Researcher: The target is PrtN, a pyocin activator protein from Betaproteobacteria. The binder is an 88-residue minibinder.

Target sequence: MANQEIESQRAPCVADELLQTLSNRYGSVLSSKALIKELGYPSAASFHQALARGTVPVPIFKIEHRRGSFALSLDVATWLSRQRAQAITSE

Starting design: SKEEFEQALKELAEGGIEFVAELPEGITEEELKEHQEAMEIVMEVMSRASLEKLVKILREQLKGAEKGSPLHIFYQANLNHAEDILAQ

Predicted complex (target, then binder):
């Protein structure tokens, strides 16, 4: 009951704040340098391994005629808010 | 000197390219992980021309690597990293 209420109420509000922060800093789209930092990878090597394995926890896409990998600030903010919500409801 | 430093960087880049082109038989997954960390350092100091060369070789090696294997992941991770540097 309280866990579901907390998750429901706080996740959208937290995600909105995170999205605004990320968007102010990077815009709507994050490149790999931002993703490494904001998803908390300890190194570029660890991120590129995760990318190759398909285990990066947000949707990654390519943009035609641009090198590198990209994700939406919205998807990162959403994922971060879920991680926070899970931590609040765990023991 | 500047000439000695630039020559050392060229040799480091060539060594990294040669390693990727001809990995030792029986290389373990742990060794690949260690070499990926070393490759990260090498790629950060490579010229753009050397990185383009590395990208071509990595793409060729990917054709011969079984998807999901440690070798495929090694080649793909290094390719992704080289592409990120070139995107700057």
């Amino acid at each position: 009951m309280a866990n579901q209420e907390i998750e429901s109420q706080r996740a959208p509000c937290v995600a909105d704040e995170l999205l605004q922060t990320l968007s102010n800093r990077y815009g709507s789209v994050l490149s790999s340098k931002a993703l490494i930092k904001e998803l908390g990878y300890p190194s570029a090597a660890s991120f590129h391994q995760a990318l190759a394995r398909g285990t990066v926890p947000v949707p990654i896409f390519k943009i035609e005629h641009r090198r590198g990998s990209f994700a939406l600030s919205l998807d990162v903010a959403t994922w971060l808010s879920r991680q926070r919500a899970q931590a609040i409801t765990s023991e | 000197s500047k000439e000695e430093f630039e020559q050392a960087l060229k040799e480091l880049a060539e060594g990294g390219i040669e390693f990727v082109a001809e990995l030792p038989e029986g290389i373990t997954e742990e060794e690949l992980k260690e070499h990926q960390e070393a490759m990260e350092i090498v790629m950060e100091v490579m010229s753009r021309a050397s990185l383009e060369k590395l990208v071509k070789i990595l793409r060729e090696q990917l054709k011969g690597a079984e998807k999901g294997s440690p070798l495929h992941i090694f080649y793909q991770a290094n390719l992704n990293h080289a592409e990120d540097i070139l995107a700057q």

Where does it sit?

Modeller: Against the target's helical residues around A45, H48, Q49, A52 and R53, and a loop carrying R67. All structures and binding outcomes here come from computation, not measurement. Residues are the binder's unless marked as the target's.

Researcher: What does A77D/D84L do? In helix 4, A77 touches target H48, and D84 hydrogen-bonds to target S32 and H48.

Modeller: The variant is a far poorer predicted binder, with no reliable placement. Crowding a charge into the interface or removing hydrogen bonds could be responsible.

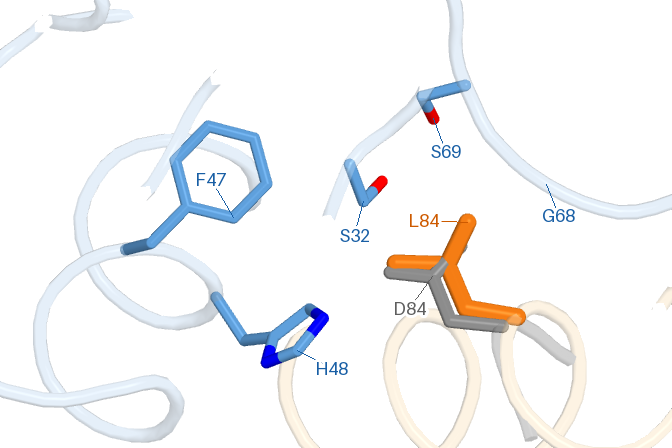
D84L near target S32 and H48, overlaid on the earlier pose, with the old side chain gray, the new orange and target residues blue. Throughout, dashed lines are the polar contacts of just the one model drawn; the description keeps to bonds found in a majority of the models.

Researcher: And E52M? E52, in helix 3, forms a salt bridge with target R67.

Modeller: That is a poorer predicted binder. Methionine only grazes target R67, and the positive R48 now lies near that arginine, suggesting uncompensated repulsion.

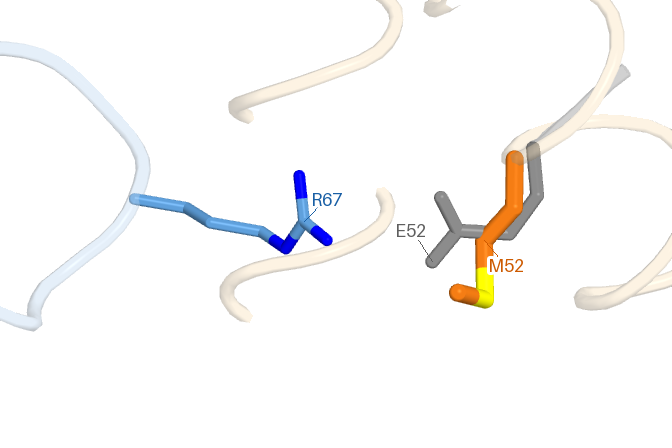
E52M beside target R67.

Researcher: What about A87G? A87 rests against target R67 from helix 4's end.

Modeller: It is a better predicted binder and becomes the incumbent. Glycine hardly meets target R67, but D84 gains a hydrogen bond to the backbone of target S69. Removing the methyl may let the loop settle closer.

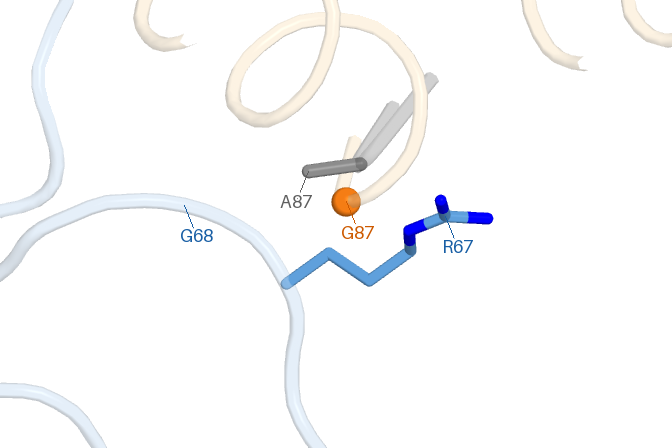
A87G with target R67 and G68.

Researcher: How about A77V/E83A? A77 now touches target H48 and Q49, while E83, in helix 4, pairs with target R67.

Modeller: The result is a far poorer predicted binder whose position is uncertain. Branched valine may not fit, and alanine cannot form a salt bridge, but their effects are inseparable.

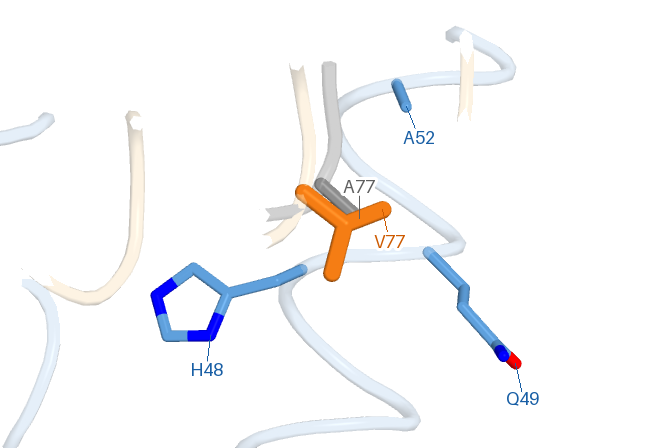
A77V with target H48, Q49 and A52.

Researcher: What if E52Y replaces the glutamate paired with target R67?

Modeller: This makes a poorer predicted binder. Tyrosine lies against the arginine and contacts shift elsewhere, but a neutral ring apparently cannot substitute for the charge.

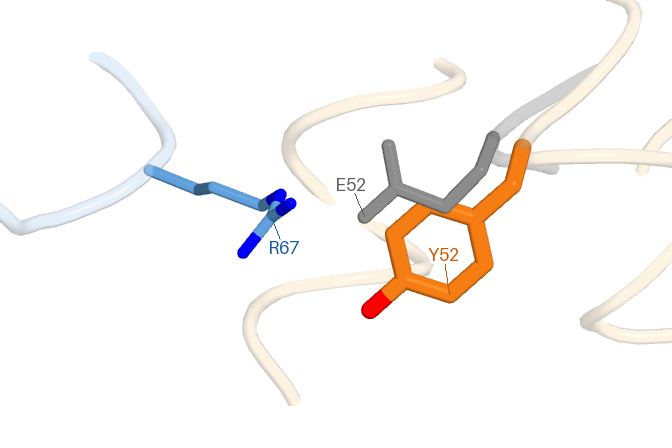
E52Y beside target R67.

Researcher: And H81F, where helix 4's histidine meets target H48?

Modeller: We get a better predicted binder, which is carried forward. Phenylalanine keeps that contact. E29 gains contact with target R53 and L32 with target Q49, though D84 loses its bond to target S69. The benefit may lie in this resettling more than in the ring itself.

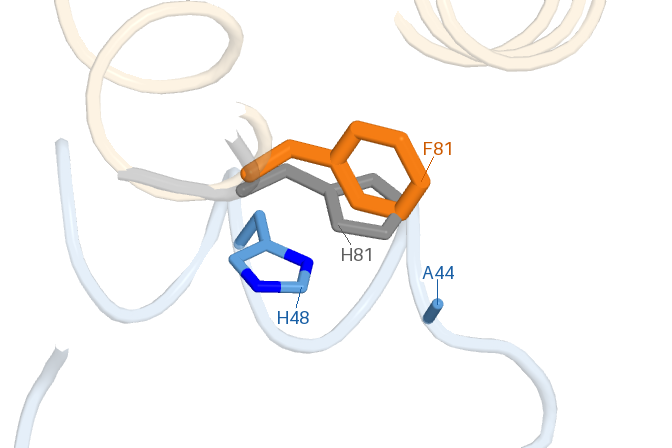
H81F with target A44 and H48.

Researcher: Does Q76Y matter? Q76, in helix 4, touches target A52.

Modeller: The variant is a comparable predicted binder, so Q76 stays. Tyrosine touches the same alanine, which probably offers little extra surface, and a new hydrogen bond from E40 to target H48 brings no evident gain.

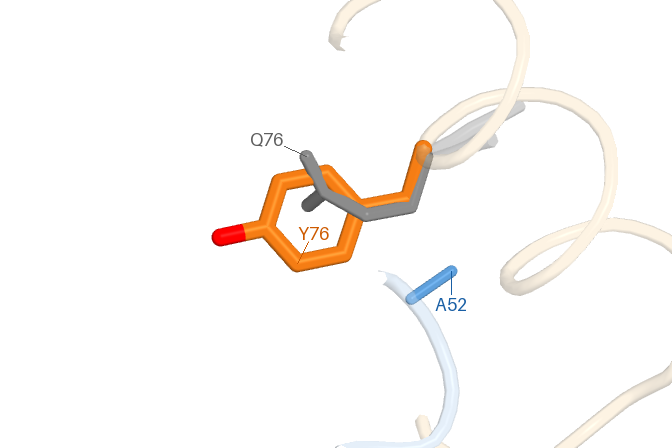
Q76Y beside target A52.

Researcher: What about Q61E/F81H? Q61, in helix 3, has no lasting target contact, and F81 meets target H48.

Modeller: Together they give a far poorer predicted binder. Histidine still touches target H48, and E61 stays off the interface. The reversion plausibly hurts, but the added charge may too; the contacts don't explain so large a drop.

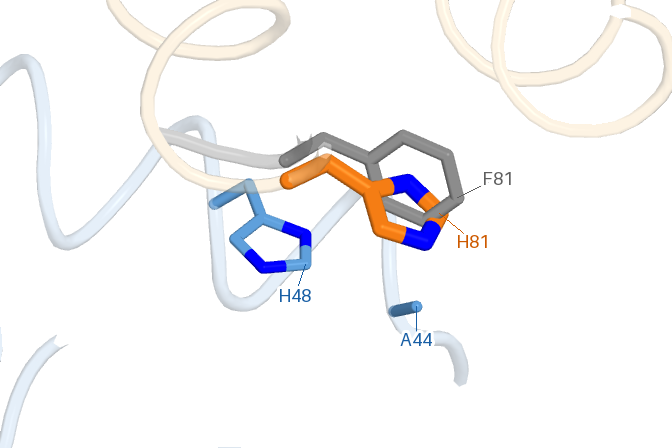
F81H with target A44 and H48.

Researcher: And E29F? E29, in helix 2, leans on target R53 and forms a salt bridge with it.

Modeller: A poorer predicted binder results. Phenylalanine keeps the contact without the charge pairing, while L32 and K33 lose contacts. The salt bridge probably helps hold this helix against the target.

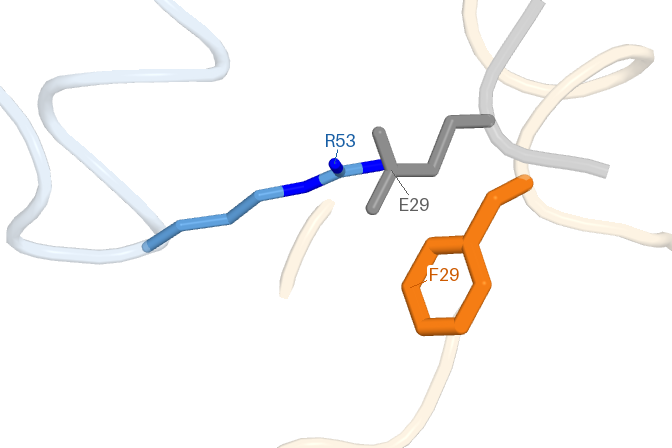
E29F beside target R53.

Researcher: What happens with L86M? L86, in helix 4, lies against target R67.

Modeller: It is a far poorer predicted binder, lacking a dependable pose. Leucine's branched shape may support the arginine better than flexible methionine does, though no contacts are available to check.

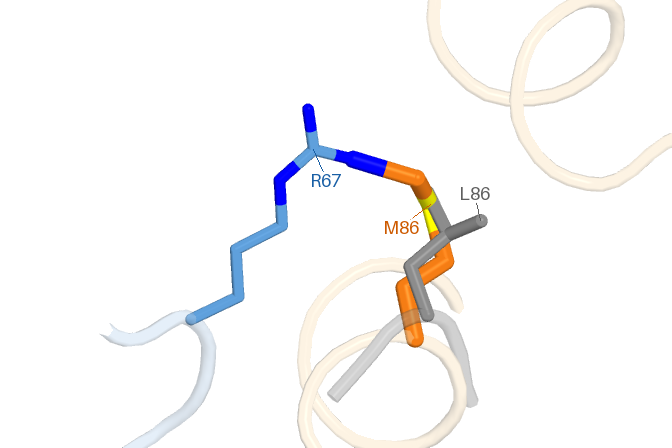
L86M beside target R67.

Researcher: How does A38M/N80Y fare? A38, in helix 2, makes no regular target contact; N80, in helix 4, touches target L51.

Modeller: This is a better predicted binder and takes over as incumbent. Y80 covers target L51 and A52, and E83 adds close contact with target R67. M38 stays off the interface. A ring suits that nonpolar patch, but methionine could also contribute through the fold.

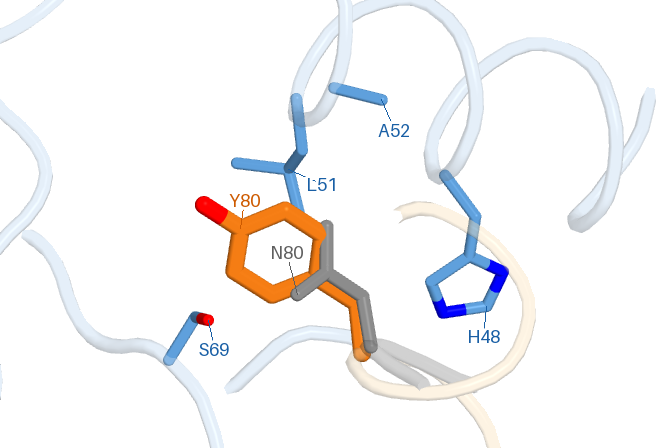
N80Y with target H48, L51, A52 and S69.

Researcher: And H35M/R59E, in helices 2 and 3? Neither old residue consistently reaches the target.

Modeller: As a predicted binder it is about level, and isn't kept. The new residues don't engage the target either, which probably explains it.

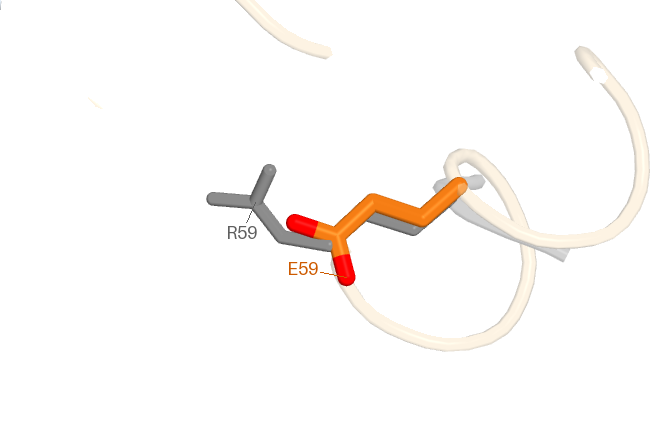
R59E, with no target residue close enough to draw.

Researcher: What about K33L? K33, in helix 2, touches target S46.

Modeller: It is a similar predicted binder, so lysine remains. Leucine reaches target A45 as well as S46, but greasier contact here seems to add little.

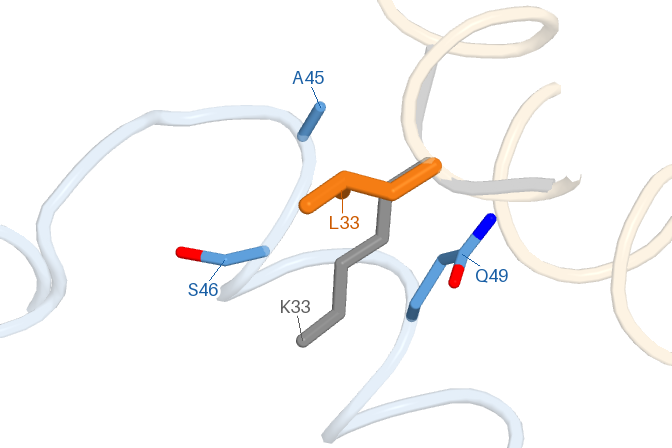
K33L with target A45, S46 and Q49.

Researcher: How about E52Q, at the salt bridge to target R67?

Modeller: That yields a poorer predicted binder. Glutamine scarcely reaches the arginine, and R48 again sits near it. Since glutamine nearly matches glutamate's shape, the negative charge is probably what all three replacements lack.

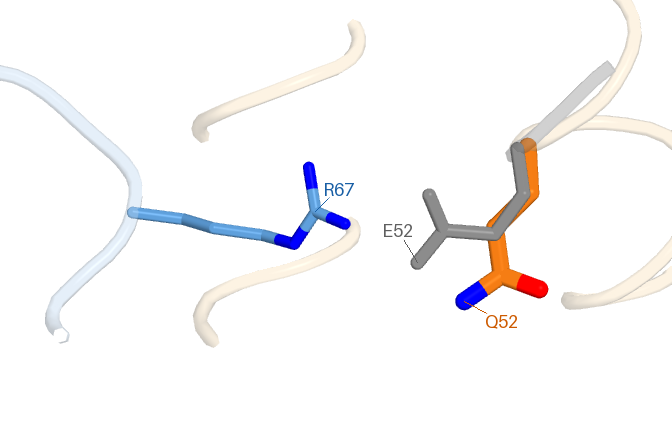
E52Q beside target R67.

Researcher: And Y80N/E83D? Y80 covers target L51 and A52; E83 touches and pairs with target R67.

Modeller: The variant is a far poorer predicted binder. D83 forms salt bridges with target K62 and R67 and a hydrogen bond to target G68's backbone, while N80 retains only target L51. The added polar contacts may not repay the lost ring, though the shorter acid could itself be costly.

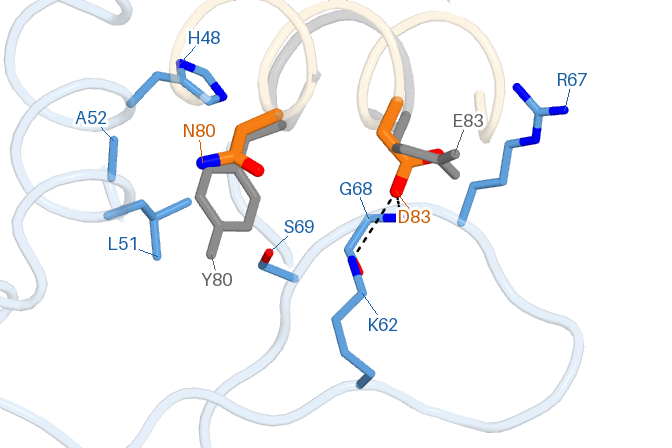
Y80N/E83D with target L51, A52, K62, R67 and G68.

Researcher: What does L32Y do? L32, in helix 2, rests on target Q49 and hydrogen-bonds to it through the backbone.

Modeller: It makes a poorer predicted binder. Tyrosine still touches and hydrogen-bonds to target Q49. Helix 4 gains contacts, but E29 loosens against target R53 and K33 leaves target S46, so the bulk may displace helix 2.

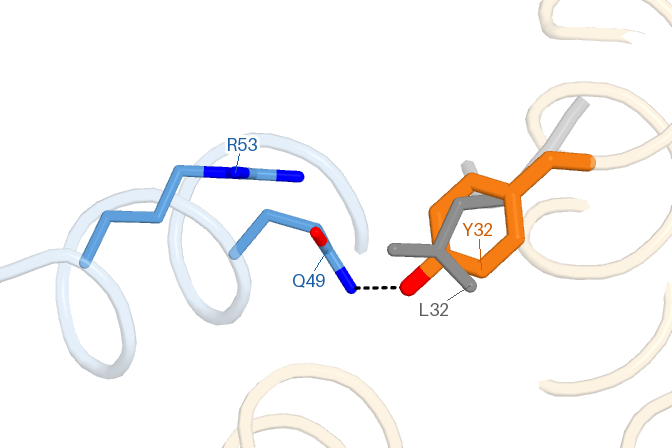
L32Y with target Q49 and R53.

Researcher: And F81N, replacing the ring against target H48?

Modeller: This is a roughly equal predicted binder, and F81 stays. Asparagine keeps the contact; losses at E29 and L32 come with gains at Q36, I73 and D84. With Y80 and M38 present, a ring here appears unnecessary.

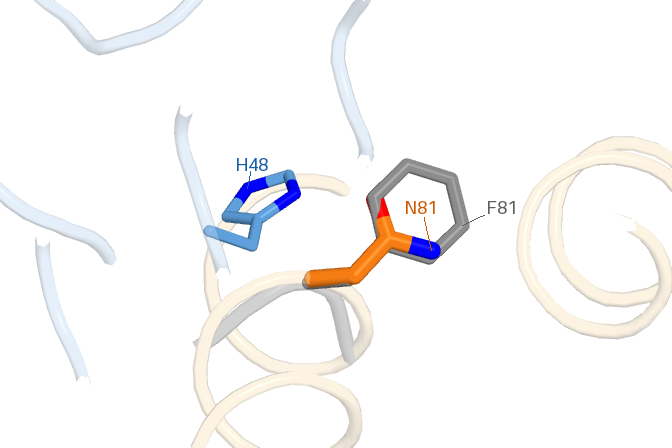
F81N beside target H48.

Researcher: What about E37I/E40V in helix 2? E37 skims target S43 and A45. E40 touches target A44 and A45, and hydrogen-bonds to target H48 and the backbone of target A45.

Modeller: The pair gives a far poorer predicted binder. I37 has no lasting contact, V40 merely touches target A45, and the E29 salt bridge and L32 hydrogen bond disappear. Losing E40's hydrogen bonds is the likelier cause, though neither change is isolated.

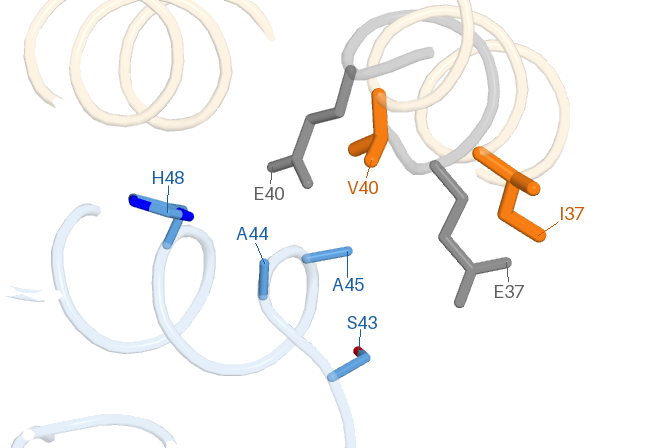
E37I/E40V with target S43, A44, A45 and H48.

Researcher: Which design comes out best?

Modeller: The one carrying A38M/N80Y/H81F/A87G. It is a far better predicted binder than the start, with a confidently modelled interface.

Final design: SKEEFEQALKELAEGGIEFVAELPEGITEEELKEHQEMMEIVMEVMSRASLEKLVKILREQLKGAEKGSPLHIFYQANLYFAEDILGQ

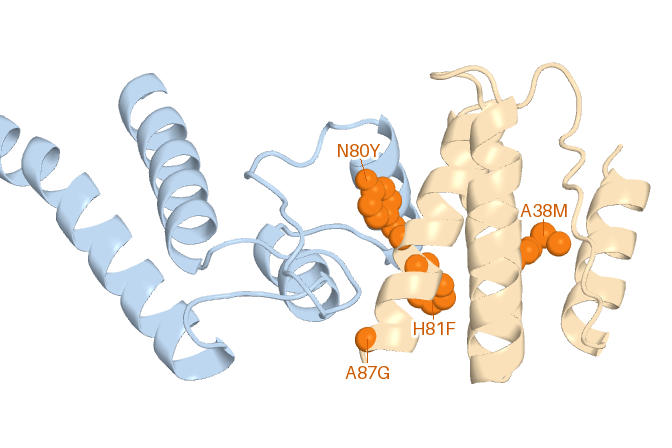
The final complex, with the target pale blue, the binder pale orange and side chains differing from the start as orange spheres.

Researcher: So what does this target want?

Modeller: The predictions favor acids facing its arginines: E52 and E83 at target R67, and E29 at target R53. Around the target's loop they favor leucine at 86 and glycine at 87. Along its helical surface they favor leucine at 32 against target Q49 and, at 81, phenylalanine against target H48, although asparagine also serves.

Paired changes suggest, less firmly, tyrosine at 80 over target L51 and A52, a small alanine at 77, and hydrogen-bonding acids at 40 and 84 around target H48; the case for E83 is similarly indirect. Positions 33 and 76 tolerate the replacements tried.

The predictions argue against neutralizing the salt bridges, putting tyrosine at 32 or methionine at 86, and assuming that more contacts make a better binder.